# Mutating a minibinder against a Branchiostoma fatty acid-binding protein

The target was the liver-like fatty acid-binding protein from Branchiostoma, or possibly one domain of it. The binding site spanned a helical stretch and nearby strands and loops.

Target sequence: MPFDLAKGTGTWKGSKRSDNYGEIMAKMGIPADVQAMMKDAEFPIEITVSGNTFTSKATMLGKTSENTFTLGQECEETDPTGNKRKVTYSIEGDTLVSVHPNHDGKGLEVRQTRRWLDDKTLRTEYKCGDLEGWTEMQKI

Starting minibinder, 88 residues: SKDRERQKAGVGILAYMLDDVEDAKIFREGMLGNKEYLEVAKEVYKASDRFTAEEYQRLAKLGLKLVKAGEKDPSALREEVEELLRSK

Co-folded model of the target and the binder:
């Protein structure tokens, strides 16, 4: 079954993560202050899907950030710290794949593969150089 | 330590409000490297649900200005935090 992108429409929140997720974030170049800010905050992410395009929207501390991606097209995302990165999303079988060719500004490729565990649970597997880890998001 | 995590979180909150990536980087380095600034950042964290986005941005821009000037005494930033809290 091909990955059903339309199931992504809704509001999602992080639920589970591998024990090494802090190490994954650090490898990906996420600063320590950003990690600390995110640790105590649980903010929902609103996803809207239209055809092969989806928008990820988060409101944190009264400030809303929004990123839009189209499958097969290299897009630019802006993270919470304002850092801009290239990313390409594609569907490979039952997974949604994203590839950042240069996530840390120093040539680190980050690959994320996502699959539905059920209608309300999305599993993401990370590959960051030699590090591998995972997260899960829950529809609320 | 919980105190150190709160200090870092406060820095993260303020840096989040800056529009320029290089400015945010300068801000982080200046704040994280100065114990007096970290205490102010902790106070921002403790009051984190009491400020508007505009107020956070005012604090972040003031902090950035002070850090860029090489100011080691965060008194102006602390005073602005206290003034904003008094208006609540």
């Amino acid at each position: 079954m091909p990955f059903d992108l339309a199931k992504g429409t809704g509001t999602w929140k992080g639920s589970k993560r591998s024990d090494n997720y802090g190490e994954i974030m650090a490898k990906m170049g996420i600063p320590a202050d950003v990690q600390a800010m995110m640790k105590d905050a649980e903010f929902p992410i609103e996803i809207t899907v239209s055809g092969n395009t989806f928008t990820s929207k988060a409101t944190m501390l009264g400030k809303t950030s929004e990123n839009t991606f189209t499958l097969g097209q290299e897009c630019e995302e802006t993270d919470p710290t304002g850092n801009k990165r290239k990313v390409t999303y594609s569907i490979e079988g039952d997974t949604l794949v994203s590839v950042h060719p240069n996530h840390d500004g120093k040539g680190l490729e980050v690959r994320q593969t996502r699959r539905w565990l059920d209608d309300k649970t999305l599993r993401t597997e990370y590959k960051c150089g030699d590090l591998e880890g995972w997260t899960e998001m829950q529809k609320i | 330590s919980k105190d150190r995590e709160r200090q870092k979180a406060g820095v993260g909150i303020l840096a989040y409000m800056l529009d320029d990536v290089e400015d945010a980087k300068i801000f982080r380095e200046g704040m994280l490297g100065n114990k007096e600034y970290l205490e102010v950042a902790k106070e921002v964290y403790k009051a984190s649900d009491r400020f508007t986005a505009e107020e956070y941005q005012r604090l972040a821009k003031l902090g950035l200005k002070l850090v860029k000037a090489g100011e080691k005494d965060p008194s102006a930033l602390r005073e602005e935090v206290e003034e904003l809290l008094r208006s609540k």

On the target, the helical side offered A32, A36 and M37 among the acidic D33 and D40. The strands and loops supplied M60 to K63 and P80 to N83. Every structure and every effect on binding described here was computed, not measured.

## I13V and L32P

Binder I13, in helix 1, rested against target M37 and L61, while L32 in helix 2 grazed target D33. With both mutated, the predicted interaction was undisturbed, and the starting design remained the current lead. V13 kept both partners, so a smaller branched side chain seemed sufficient. P32 made no lasting contact, and binder M17 lost target L61.

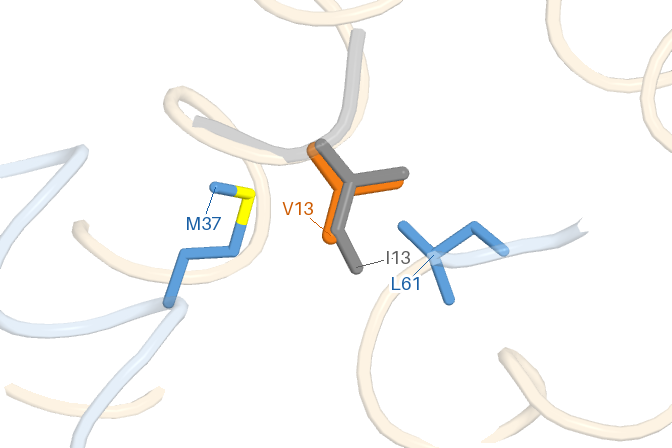
I13V, with the old side chain in gray, the new one in orange, and target M37 and L61 in blue. Here and below, any dashes link polar atoms that lie close in one sampled model; the text goes by what most predictions agree on, which may be fewer bonds.

## Y56E

Binder Y56, in helix 4, leaned on target L61. For Y56E, predicted binding was steady, and the mutation was not kept. Glutamate only brushed L61, and binder A53 lost target G62, suggesting that this edge contributed little.

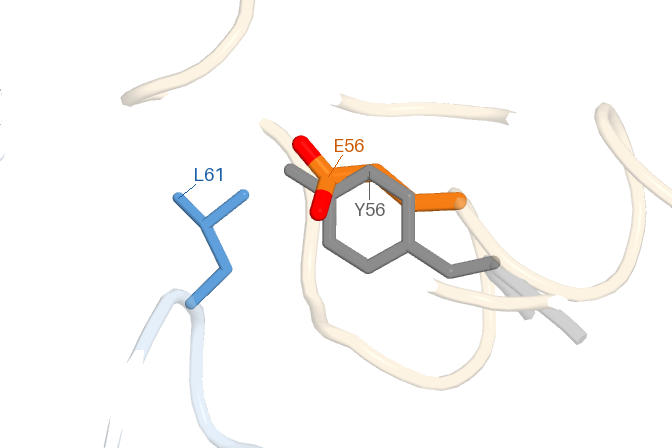
Y56E beside target L61.

## M17E

Binder M17, in helix 1, lay against target L61 and K63. Versus the current lead, M17E was predicted to bind worse and was dropped. No reliable pose emerged, though placing a charge beside the nonpolar L61 may have been costly.

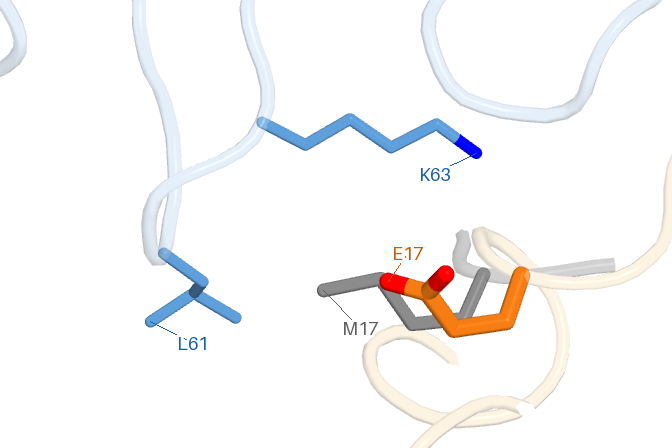
M17E with target L61 and K63.

## K8L

Binder K8, in helix 1, skimmed target A32, D33 and A36. The K8L variant outperformed the current lead in the predictions and replaced it. Leucine settled against A32 and D33, and binder E5 gained a salt bridge to target K39. A compact nonpolar side chain probably covered this helix surface better than a flexible, charged one.

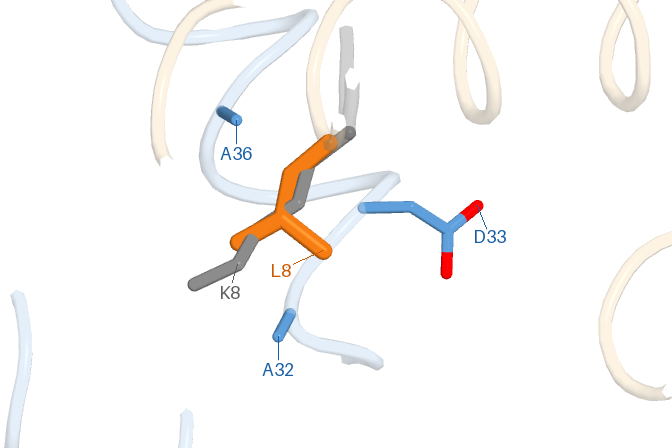
K8L with target A32, D33 and A36.

## L62E

Binder L62, in helix 4, had no consistent target contact. When it came to L62E, modelled binding stayed where it was, and leucine was retained. Glutamate did not engage the target either, which likely explained the indifference.

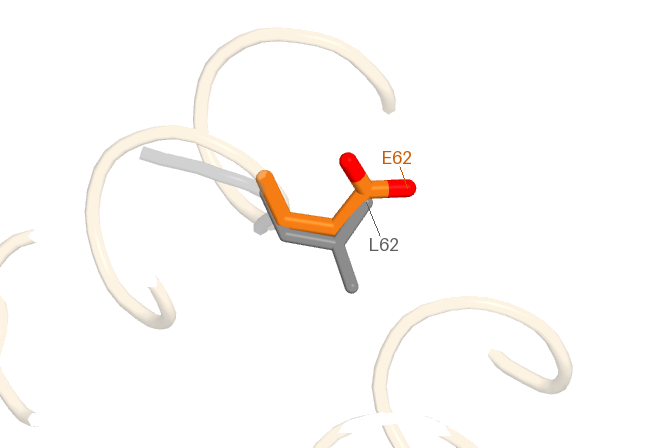
L62E, with no target residue near enough to draw.

## Y16I and Y45N

Binder Y16, in helix 1, touched target M37, M60, L61, K63 and P80, with hydrogen bonds to M60 and K63. Binder Y45, in helix 3, touched and hydrogen-bonded to target D40. The two mutations left the computed interaction about as strong, and neither was kept.

I16 held on to M37 and the bond from its own backbone to K63, N45 still bonded to D40, and binder R28 picked up target P31. The surviving hydrogen bonds may have mattered more than the rings.

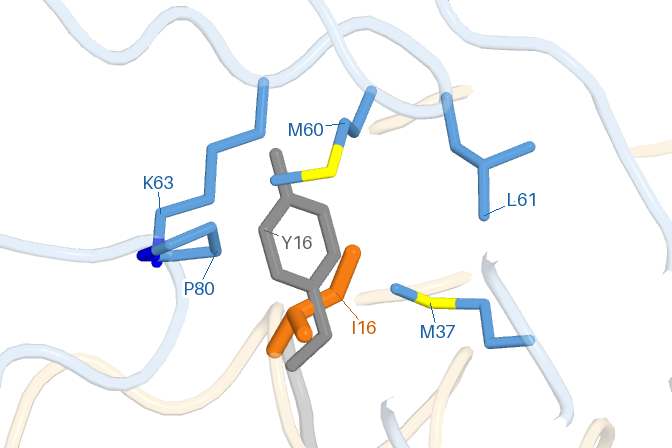
Y16I with target M37, M60, L61, K63 and P80.

## L8F

Binder L8 sat against target A32 and D33. For L8F, predicted binding was lower, so leucine stayed. Phenylalanine reached the same residues, and the contacts did not explain the loss.

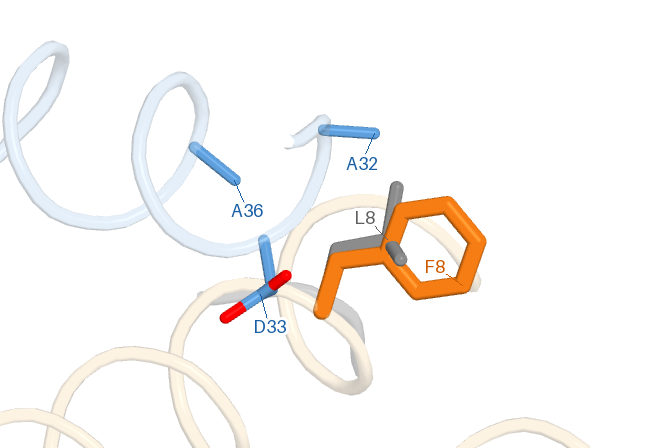
L8F with target A32, D33 and A36.

## F27L

Binder F27, in helix 2, made no lasting target contact. Versus the current lead, F27L was expected to bind about equally well and was set aside. L27 also stayed off the target, and binder L8 lost target A32 at no evident cost.

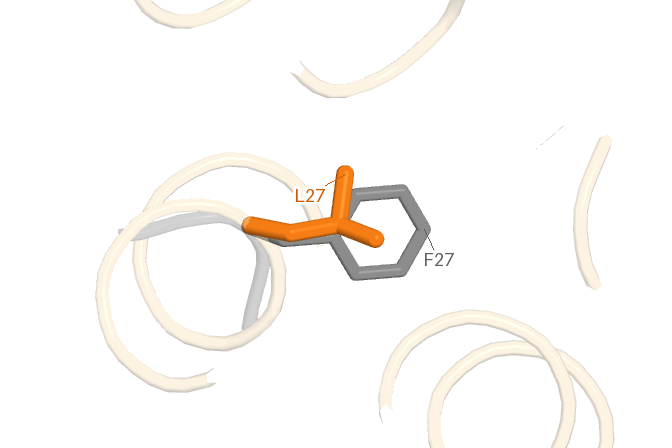
F27L, with no target residue within drawing range.

## A15T

Binder A15, in helix 1, only just reached target D33. In predicted binding, A15T matched the current lead without replacing it. Threonine likewise grazed D33. New contacts from binder V21 to target N83 and binder R28 to target P31 brought no clear benefit.

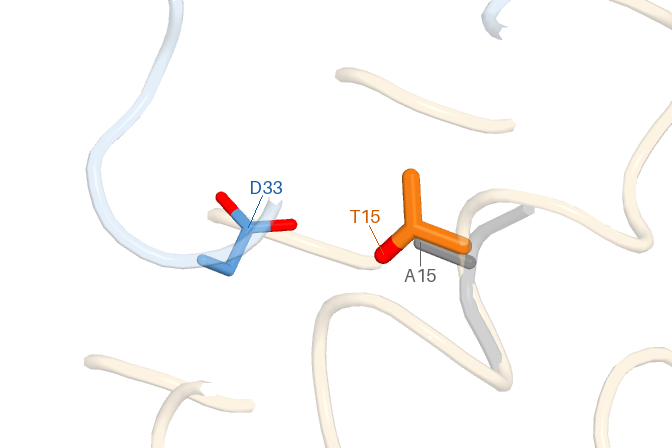
A15T beside target D33.

## V21M and R28L

In helix 2, binder V21 rested on target G82, while binder R28 lay against target D33 and formed a salt bridge with it. When it came to this pair, predicted binding got far worse, and both mutations were discarded.

The variant could not be placed with confidence. Losing the salt bridge or crowding the loop around G82 were both plausible causes, but neither mutation was tested alone.

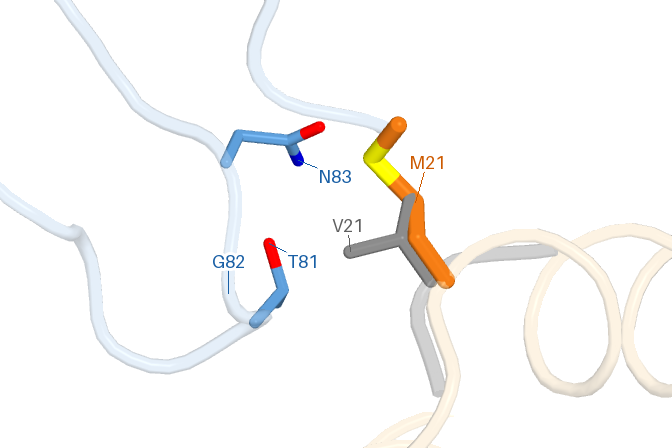
V21M laid onto the earlier design's pose, with target T81, G82 and N83.

## A15S and F27L

Binder A15 lightly touched target D33, and binder F27 had no steady partner on the target. Due to these mutations, the modelled interaction was reinforced, and both joined K8L in the current lead.

S15 hydrogen-bonded to D33, L27 remained out of contact, and binder R28 gained target P31. Since F27L alone had been neutral, serine probably drove the gain, although it may have needed L27. Its small hydroxyl-bearing side chain perhaps found an angle that branched threonine could not.

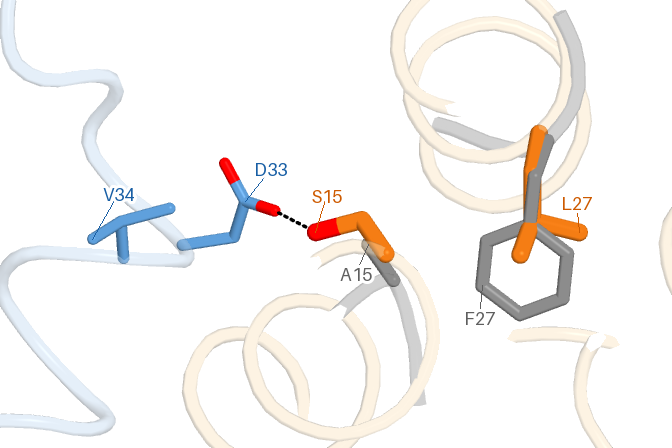
A15S and F27L with target D33 and V34.

## Y16R and V21F

Binder Y16 contacted target M37, M60, K63 and P80, and binder V21 lay on target G82 and N83. For this variant, predicted binding was far lower, and the current lead stood.

R16 kept M60 and K63 and hydrogen-bonded to target S65, but gave up M37 and P80. F21 met target T81 and G82. Binder L18 gained a backbone bond to K63, binder R28 traded target P31 for T81, and the bond from S15 to target D33 vanished. This suggested a shifted pose, which either mutation could have caused.

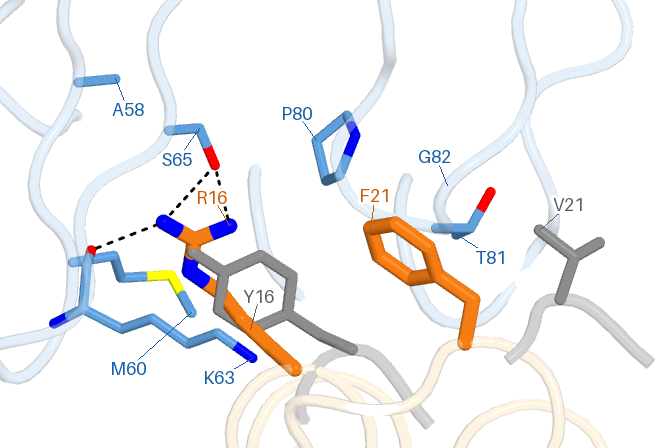
Y16R and V21F with target residues including M60, K63, S65, T81 and G82.

## Y56L

Binder Y56 still leaned on target L61. Versus the current lead, Y56L was computed to bind about as well and was not adopted. Leucine had no stable target contact, again suggesting that this one was dispensable.

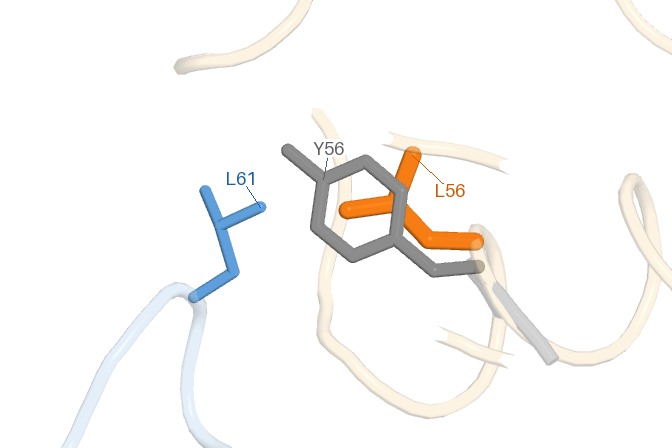
Y56L beside target L61.

## L8H

Binder L8 covered target A32 and D33. The L8H variant fell short of the current lead in predicted binding and was dropped. Histidine kept D33 but lost A32, perhaps because a polar ring suited alanine's methyl group less well.

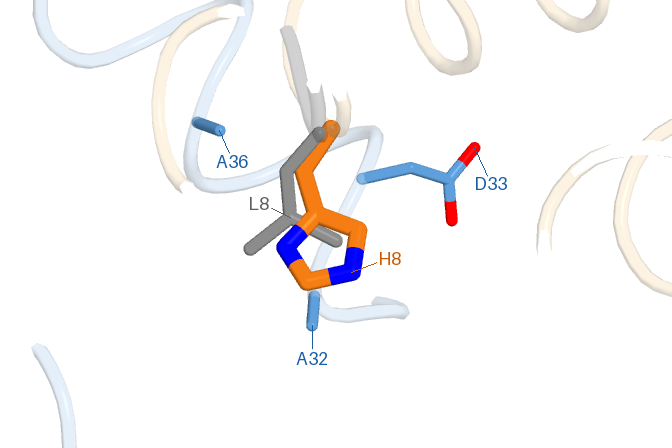
L8H with target A32, D33 and A36.

## A9G and A53M

Binder A9, in helix 1, sat on target A36, and binder A53, in helix 4, on target G62. With this pair, modelled binding got worse, so both alanines stayed.

G9 merely skimmed target D33, A36 and M37. M53 reached target G62 and K63, while binder M17 lost K63. Glycine may have weakened the packing or the helix, or methionine may have displaced M17.

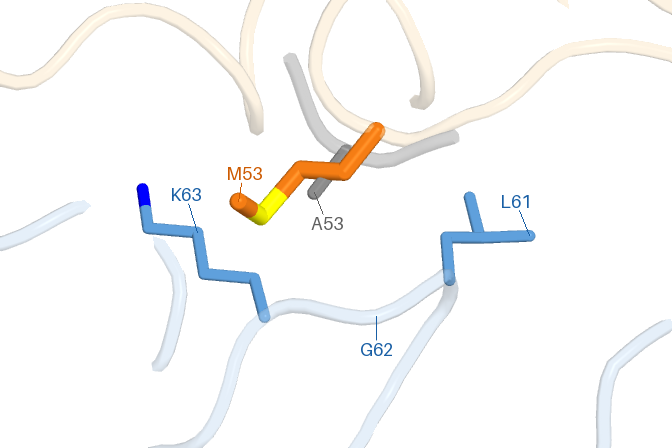
A53M with target L61, G62 and K63.

## L8F alongside S15 and L27

Binder L8, still against target A32 and D33, was again changed to phenylalanine. This time the predicted interaction was essentially undisturbed, and leucine was retained. F8 touched the same pair, so its contacts did not explain why the result differed from before.

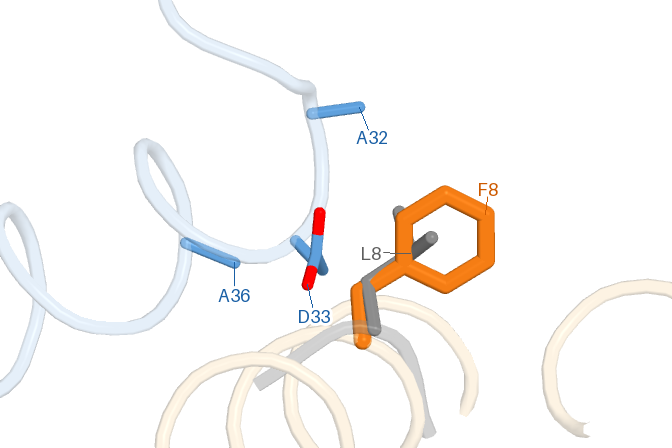
L8F near target A32, D33 and A36.

## A9V and Y56F

Binder A9 touched target A36, and binder Y56 touched target L61. For this pair, predicted binding was higher, and the variant became the current lead.

V9 spread across target A36, M37 and D40, while F56 kept L61. Binder E5 lost its salt bridge to target K39, and Y16 lost target P80. Position 56 had been insensitive, making valine's broader packing the likelier cause, though no variant isolated it.

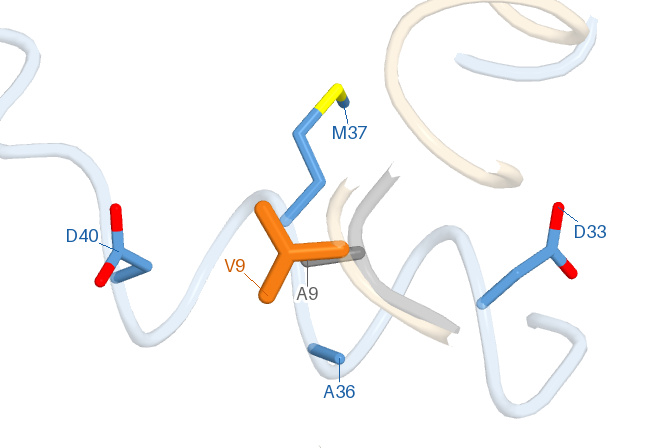
A9V with target D33, A36, M37 and D40.

## The resulting design

The best design carried K8L, A9V, A15S, F27L and Y56F. It was predicted to bind far better than the start, with a confidently modelled interface.

Final sequence: SKDRERQLVGVGILSYMLDDVEDAKILREGMLGNKEYLEVAKEVYKASDRFTAEEFQRLAKLGLKLVKAGEKDPSALREEVEELLRSK

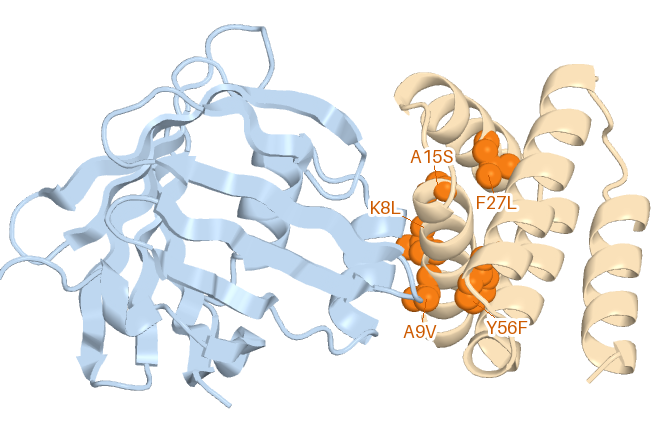
The final complex, with the target in pale blue, the binder in pale orange, and side chains that differ from the start as orange spheres.

## What this target wants from a binder

The predictions favored modest nonpolar side chains along binder helix 1: leucine at 8 against target A32 and D33, valine at 9 against A36 and M37, isoleucine or valine at 13 against M37 and L61, and methionine at 17 against L61.

Around that core, they favored polar partners for the target's charges. Binder S15 and R28 met target D33, binder position 45 hydrogen-bonded to target D40, and target K63 was held by the backbone at binder position 16 and a salt bridge from binder D19. Binder positions 56 and 62 tolerated the changes tried.

The predictions argued against glutamate at 17 and histidine at 8, and phenylalanine at 8 was neutral at best. A9G with A53M also lost ground. Both of the largest predicted losses included a bulkier residue at 21, so keeping valine there looked prudent, although the accompanying R28L or Y16R could have been responsible.